# Design review of a minibinder against a Mesorhizobium acetyltransferase

The target is a GNAT family N-acetyltransferase from Mesorhizobium.

Target sequence: MTGRATDLETAMMTDDPASTISGTIAVVDLSSKCRDEMFRLYERYYDAADRDRFEHDLAEKKTVVLVRSGSGDIIGFSTIFIGRQNVDGALVNYLFSGDTVLDASRWGDPVLLRAWFRAAGAVKASLGGGQLFWFSIMGGHRTFRILPNFFRQFFPAFDDHAAPDLARVRDRIAAARYGDHFDPETGLVDFGSSQGHLRQQWAGVEETAVRNRHAAFFLRANPFYFRGVELACIAEFDLRNLKRYGATSFAEGMAQD

Starting binder: MKYKDMTSEDFLELSLKFNNEANKSLSDKEIKEKFTKLVDLAIKDPEAAVEEMQDFIKEVKEQ

Predicted complex (target, then binder):
Amino acid sequence: MTGRATDLETAMMTDDPASTISGTIAVVDLSSKCRDEMFRLYERYYDAADRDRFEHDLAEKKTVVLVRSGSGDIIGFSTIFIGRQNVDGALVNYLFSGDTVLDASRWGDPVLLRAWFRAAGAVKASLGGGQLFWFSIMGGHRTFRILPNFFRQFFPAFDDHAAPDLARVRDRIAAARYGDHFDPETGLVDFGSSQGHLRQQWAGVEETAVRNRHAAFFLRANPFYFRGVELACIAEFDLRNLKRYGATSFAEGMAQD
Amino acid sequence: MKYKDMTSEDFLELSLKFNNEANKSLSDKEIKEKFTKLVDLAIKDPEAAVEEMQDFIKEVKEQ
Repeated sequence: MTGRATDLETAMMTDDPASTISGTIAVVDLSSKCRDEMFRLYERYYDAADRDRFEHDLAEKKTVVLVRSGSGDIIGFSTIFIGRQNVDGALVNYLFSGDTVLDASRWGDPVLLRAWFRAAGAVKASLGGGQLFWFSIMGGHRTFRILPNFFRQFFPAFDDHAAPDLARVRDRIAAARYGDHFDPETGLVDFGSSQGHLRQQWAGVEETAVRNRHAAFFLRANPFYFRGVELACIAEFDLRNLKRYGATSFAEGMAQD
Repeated sequence: MKYKDMTSEDFLELSLKFNNEANKSLSDKEIKEKFTKLVDLAIKDPEAAVEEMQDFIKEVKEQ
């Protein structure tokens, strides 16, 4: 970046409160200040947050999607691991979304998700036509709803007529990552103690949430989310499987060099 | 408190209190069964779901 950081450019950015900035940065390029900001944001929303675990988990990732306000404050991020898994003799690629947080004042704002889909598109392009999955573990009904909001087919789902192939890929990735913590019968990952979970003030269930069939499905599938149990989920990153909101950002990412 | 008199915040607080007490007092099998029934009930009859959560919390505190 420029070592000449200009006060005038900073002042112009703060004079435009709509100038939210998003992008990606390699984990190896993160400053200690940036890591501090990320952890402070993370611990506002997650109970049992531990700085050493946060840093360890971050070091295992390749990329961070960052969202900054017009004043330059980090208001959201997601961490991305890129992995490969042998599934019945075929090597599949997957993205794993690690720690993900968005300031509560911006919940409902698609900026982080759009940036994340753009990053996923770049990964897809780098694979030369290879298959890419999104693997995630879900600790809340709001986060789970990303799947039906952006993907046509995903697993698990209340109306899942999906082929056993998605379930098989999910199970193989989850077993490889979590071993005995993963129960293929329920799809749950239980670490036995919290690895960082939503604070109770953010983990509640609004009356209207159960009216959403996908959120209700999550609440039934993972009744233990309030103590850090997570539901393993999967969807294919392919333009044909993305709904309009995600497809545009994903295609933009695929077009980037 | 009756469901008709509850704000959205009242419902949220009740659900949190219920989850906390269930985690303290029930086995995982019991939690799964009770939570599944409560989600289904809340969709069909939210007044009954509120009563069920309140009754459970009261019973646990009386033990």

Every structure and outcome here is a computed view of the interface, not a laboratory measurement.

Mutant 1. The swaps are D28E, I31M and T36D, all in the binder's helix 2. D28 forms a salt bridge with target R227, D28 and I31 rest against target F224, and T36 meets target R220 (three-digit positions are always the target's). Together, the swaps decrease predicted affinity relative to the starting design, which remains the incumbent. The mutant cannot be placed reliably, so contacts offer no explanation.

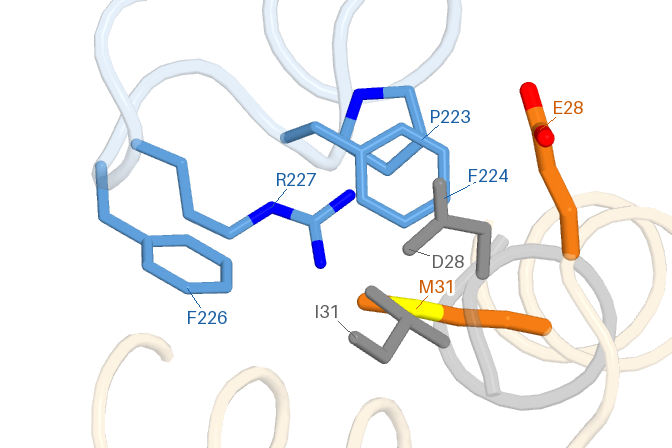
D28E and I31M near target P223, F224, F226 and R227, with old side chains gray, new ones orange and target residues blue. Dashes in these pictures mark polar contacts in a single prediction; some don't hold up in repeat predictions, and the text doesn't count them.

Mutant 2. Helix 1 takes F11L, N19M and N23L. F11 lies against E206 and E207, N19 touches F226, and N23 hydrogen-bonds to R227. Predicted affinity, with the incumbent as reference, falls sharply. No dependable binding position emerges. Leucine cannot reproduce the side-chain hydrogen bond of N23, which may be part of the cost.

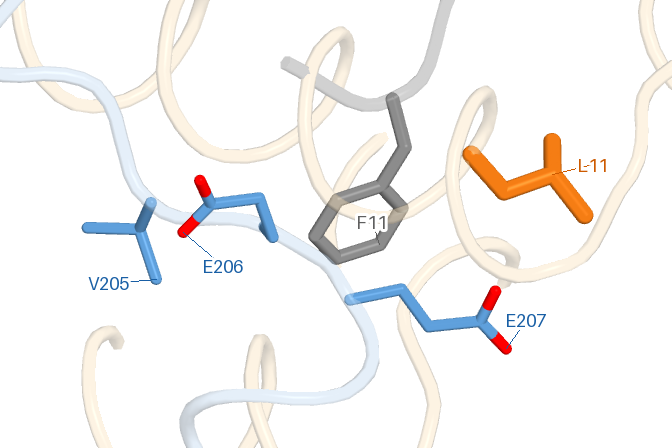
F11L overlaid on the earlier pose, beside target V205, E206 and E207.

Mutant 3. This mutant combines Y3N in the opening loop, N20Y in helix 1 and K32M in helix 2. Y3 hydrogen-bonds to E207, N20 grazes Q200, and K32 touches P223 while bonding to the R220 backbone. It is predicted to perform worse than the incumbent. Its placement is uncertain, and the loss cannot be assigned to any one swap.

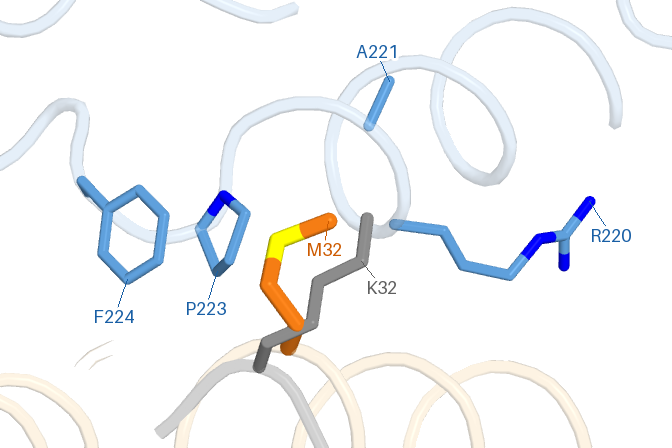
K32M beside target R220, A221, P223 and F224.

Mutant 4. The binder is changed by F11I, N23A and T36I, replacing the ring against E206 and E207, the amide bonded to R227 and the threonine against R220. What follows for modelled binding is impairment. The complex is too uncertain to show why.

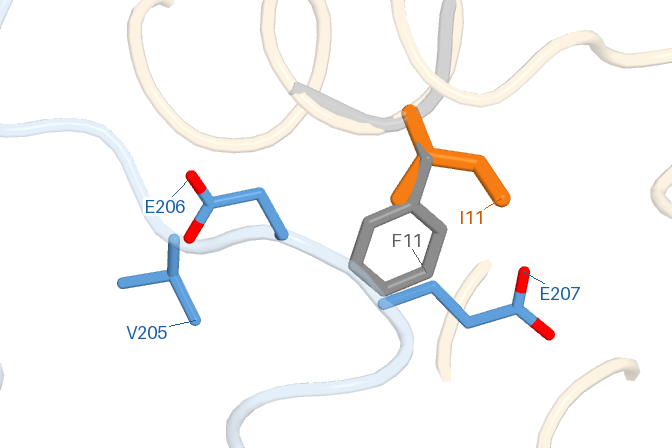
F11I overlaid on the earlier pose, beside target V205, E206 and E207.

Mutant 5. F11Y and L12Y in helix 1 accompany I43E in helix 2. F11 contacts E206 and E207, L12 sits against G204 and V205, and I43 touches V210. Predicted binding improves, and this mutant becomes the incumbent. Y11 keeps the old ring's contacts, Y12 adds hydrogen bonds to the backbone of Q201, W202 and G204, and E43 forms a salt bridge with R220. Either the backbone bonds or the charge pairing could account for the gain.

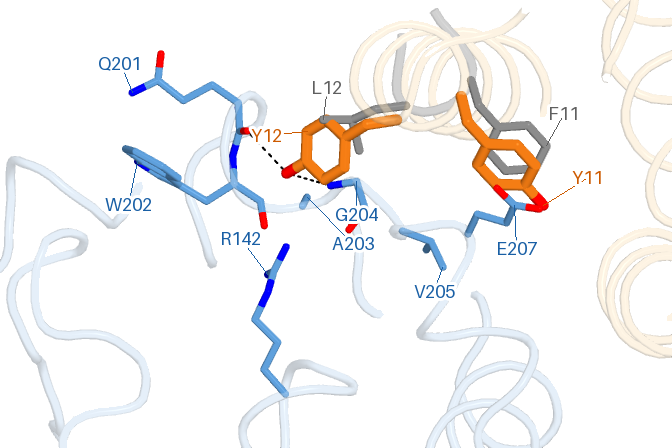
L12Y and F11Y with target R142, Q201 to V205, and E207.

Mutant 6. The swaps are S15Q and N23D in helix 1 and E59K in helix 3. In the incumbent, S15 bonds to the V205 backbone, N23 rests on F226, and E59 makes no lasting contact. The mutant is expected to be less able to bind. D23 gains a salt bridge with R227, but Q15 only brushes Y225, K59 finds no partner, and Y12 loses its hold on G204 and E206. The lost contacts along that stretch may outweigh the new charge pair.

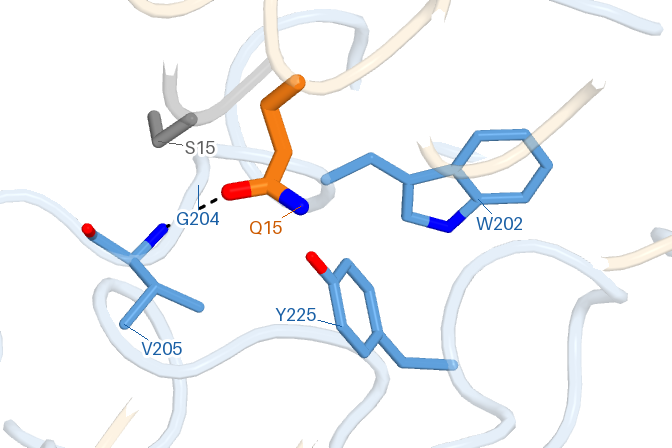
S15Q among target W202, G204, V205 and Y225.

Mutant 7. Helix 1 takes Y11L, Y12Q and L16E. Y11 touches E206 and E207, Y12 bonds to the target backbone, and L16 contacts Q200, A203, G204 and F226. These swaps leave predicted affinity about the same, so the incumbent stays. L11 retains E206, Q12 skims Q201, and E16 has no stable partner. The binder shifts, gaining hydrogen bonds from S8 to E206 and from N23 to R227, which may offset the losses. The two tyrosines appear replaceable at this stage.

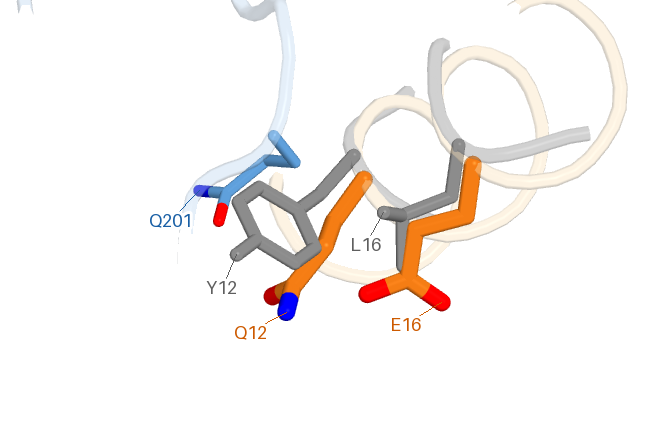
Y12Q and L16E near target Q201, with the earlier binder overlaid on the new pose.

Mutant 8. S15Q, N19L and N23D run along one face of helix 1. S15 bonds to the V205 backbone, N19 bonds to Y225, and both asparagines touch F226. Predicted affinity rises greatly over the incumbent, and all three swaps are carried forward. L19 lies against Y225 and F226, Q15 hydrogen-bonds to Y225, and D23 pairs with R227. The binder shifts, bringing Y3 and Y11 onto V210 and Y12 onto H141. Mutant 6 shares S15Q and N23D, so a nonpolar leucine against the aromatic pair is the likeliest difference, although E59K in that mutant clouds the comparison.

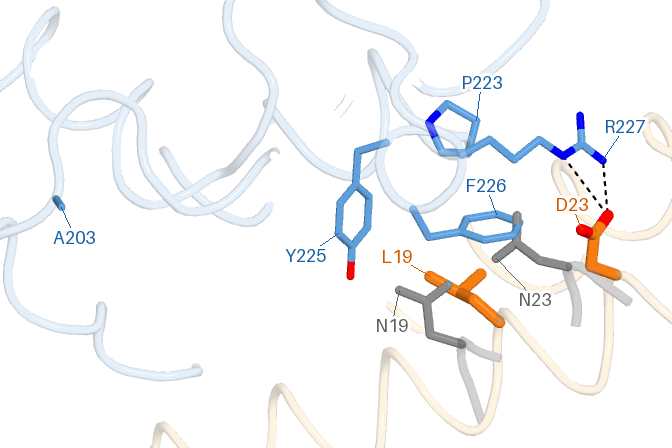
N19L and N23D with target A203, P223, Y225, F226 and R227.

Mutant 9. The swaps are Y12N, D23W and E43D. Y12 now touches H141 and E207, D23 pairs with R227, and E43 pairs with R220 while also contacting A216 and R211. The mutant is predicted to perform far worse than the incumbent. N12 bonds to H141 and W23 leans on F226 and R227, but D43 scarcely reaches R211. Losing both salt bridges is a plausible cause, with aspartate apparently too short at position 43.

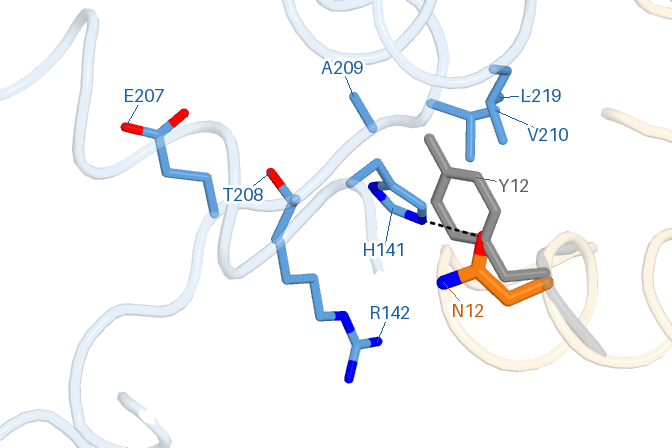
Y12N with target H141, R142, E207 to V210, and L219.

Mutant 10. The binder is changed by Y3N in the loop and K32F and V39F in helix 2. Y3 touches V210, K32 meets P223, and V39 nestles against A216, L219 and R220. The computed result is severely impaired binding, with no trustworthy placement. Phenylalanine may be too bulky for the space valine occupies, though that swap is not tested alone.

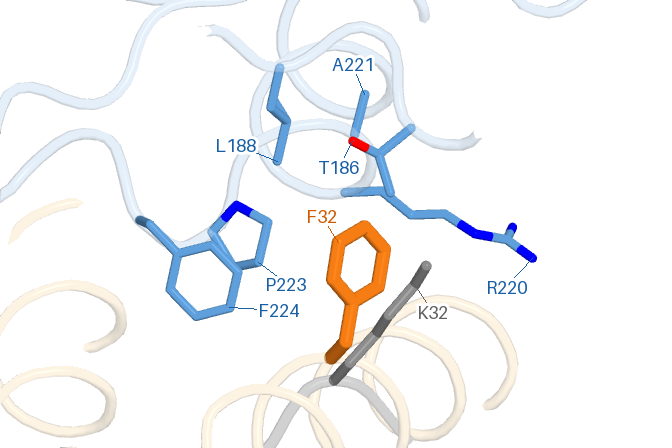
K32F near target T186, L188, R220, A221, P223 and F224.

Mutant 11. Y11I, T36V and P46L place a swap in each helix. Y11 contacts V210, T36 grazes R220, and P46 rests on R211. Predicted binding worsens. V36 settles against R220 and L46 against V210, while I11 and Y3 both lack contact with V210. The new aliphatic contacts seem not to replace the two rings there.

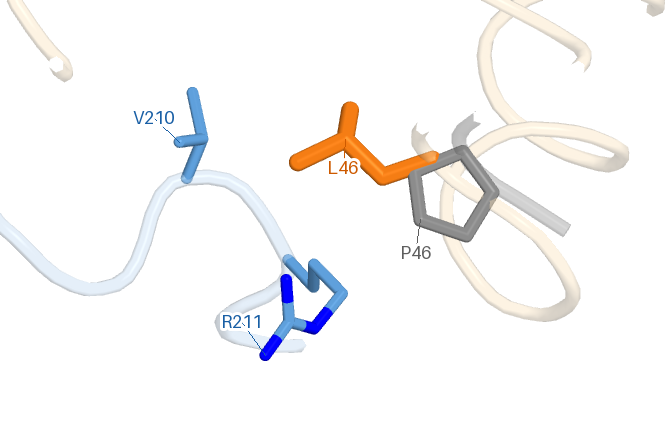
P46L beside target V210 and R211.

Mutant 12. The swaps are Y11Q, Y12F and E43Y. Y11 touches V210, Y12 touches H141 and E207, and E43 engages R211, A216 and R220. The mutant is expected to be far less able to bind. Q11 has no lasting partner, F12 moves to Y225, and Y43 lies on R213. As in mutant 9, a large drop accompanies loss of the E43 salt bridge, but both mutants also replace Y12, so either position could be responsible.

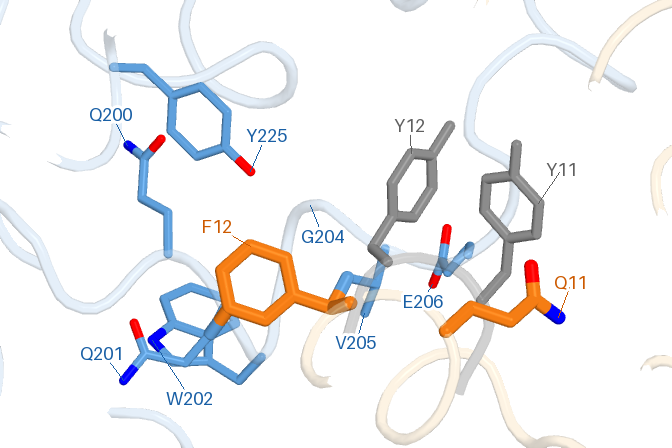
Y12F and Y11Q with target Q200 to W202, G204 to E206, and Y225.

Mutant 13. D23A in helix 1 joins D28E and F35L in helix 2. Both aspartates pair with R227, and F35 sits among L219, P223 and Y225. The swaps greatly decrease predicted affinity. No reliable complex is available to inspect, but removing a charge partner and shrinking a hydrophobic side chain could both contribute.

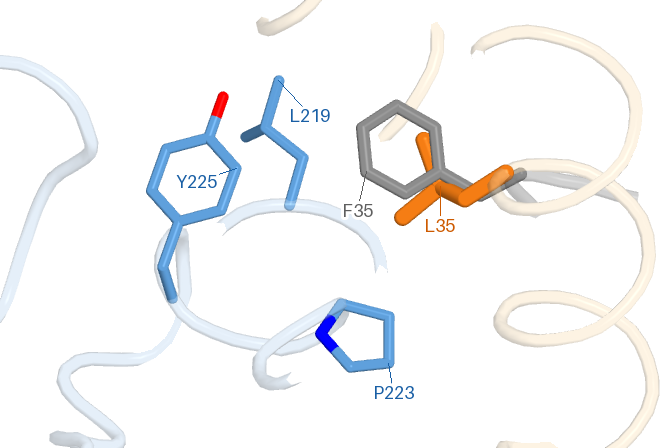
F35L overlaid on the earlier pose, with target L219, P223 and Y225.

Mutant 14. Helix 1 takes Y12F, L16I and L19K. Y12 contacts H141 and E207, both leucines touch F226, and L19 also meets Y225. Relative to the incumbent, modelled affinity drops steeply. The binding position is unresolved. A charged lysine may suit the aromatic patch poorly, though the lost hydroxyl and altered branching could also matter.

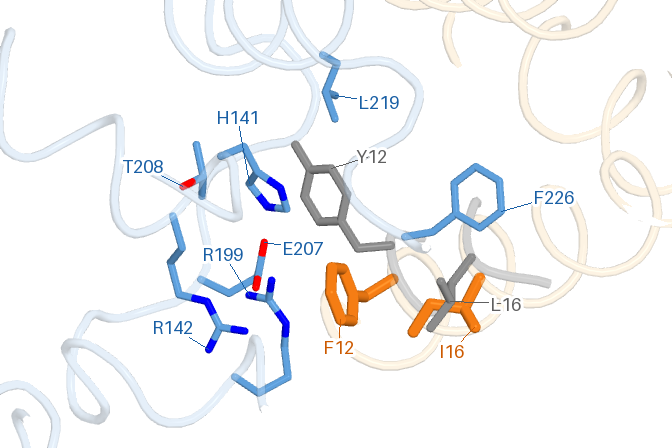
Y12F and L16I overlaid on the earlier pose, with target residues including H141, E207 and F226.

Mutant 15. S8A and Y11I in helix 1 accompany F35Y in helix 2. S8 touches E207, Y11 touches V210, and F35 contacts L219, P223 and Y225. The mutant is predicted to perform far worse than the incumbent and cannot be placed with confidence. Together with mutant 13, it suggests that the site around F35 is selective, although neither replacement is isolated.

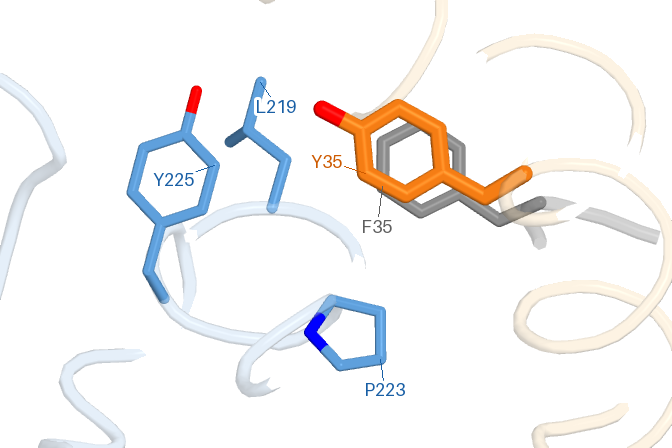
F35Y beside target L219, P223 and Y225.

The best design overall is mutant 8, which carries F11Y, L12Y, S15Q, N19L, N23D and I43E. Its interface is confidently modelled, and it is predicted to bind far better than the start.

Final binder: MKYKDMTSEDYYELQLKFLNEADKSLSDKEIKEKFTKLVDLAEKDPEAAVEEMQDFIKEVKEQ

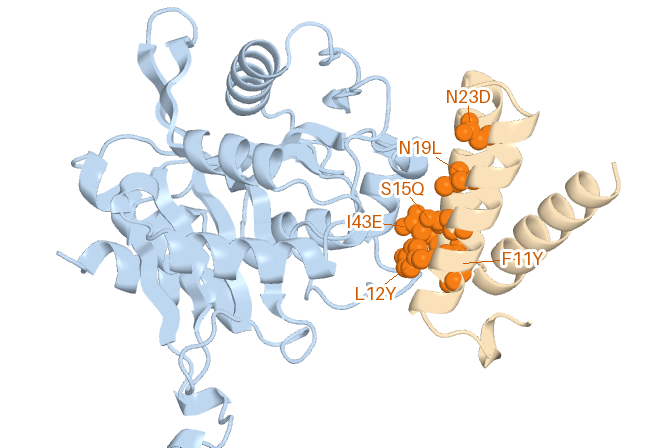
The final complex, with the target pale blue, the binder pale orange and side chains that differ from the start as orange spheres.

Against this target, the predictions favor a hydrophobic center flanked by acids. Binder L16 and L19 cover target F226, with L19 also on Y225, while F35 and the compact V39 together cover A216, L219 and P223. Binder D23 and D28 pair with target R227, and D40 and the longer E43 pair with R220. Q15 supplies a hydrogen bond to Y225, though it and D23 are part of a gain only alongside L19. In the final pose, binder tyrosines 3 and 11 rest on V210, and tyrosine 12 on H141 and E207.

The predictions disfavor mutants that remove the acid at binder position 23, shorten or remove it at 43, put a charge at 19, enlarge 39, or replace F35 or those tyrosines in the final design. Each of these cautions rests on swaps made in combination.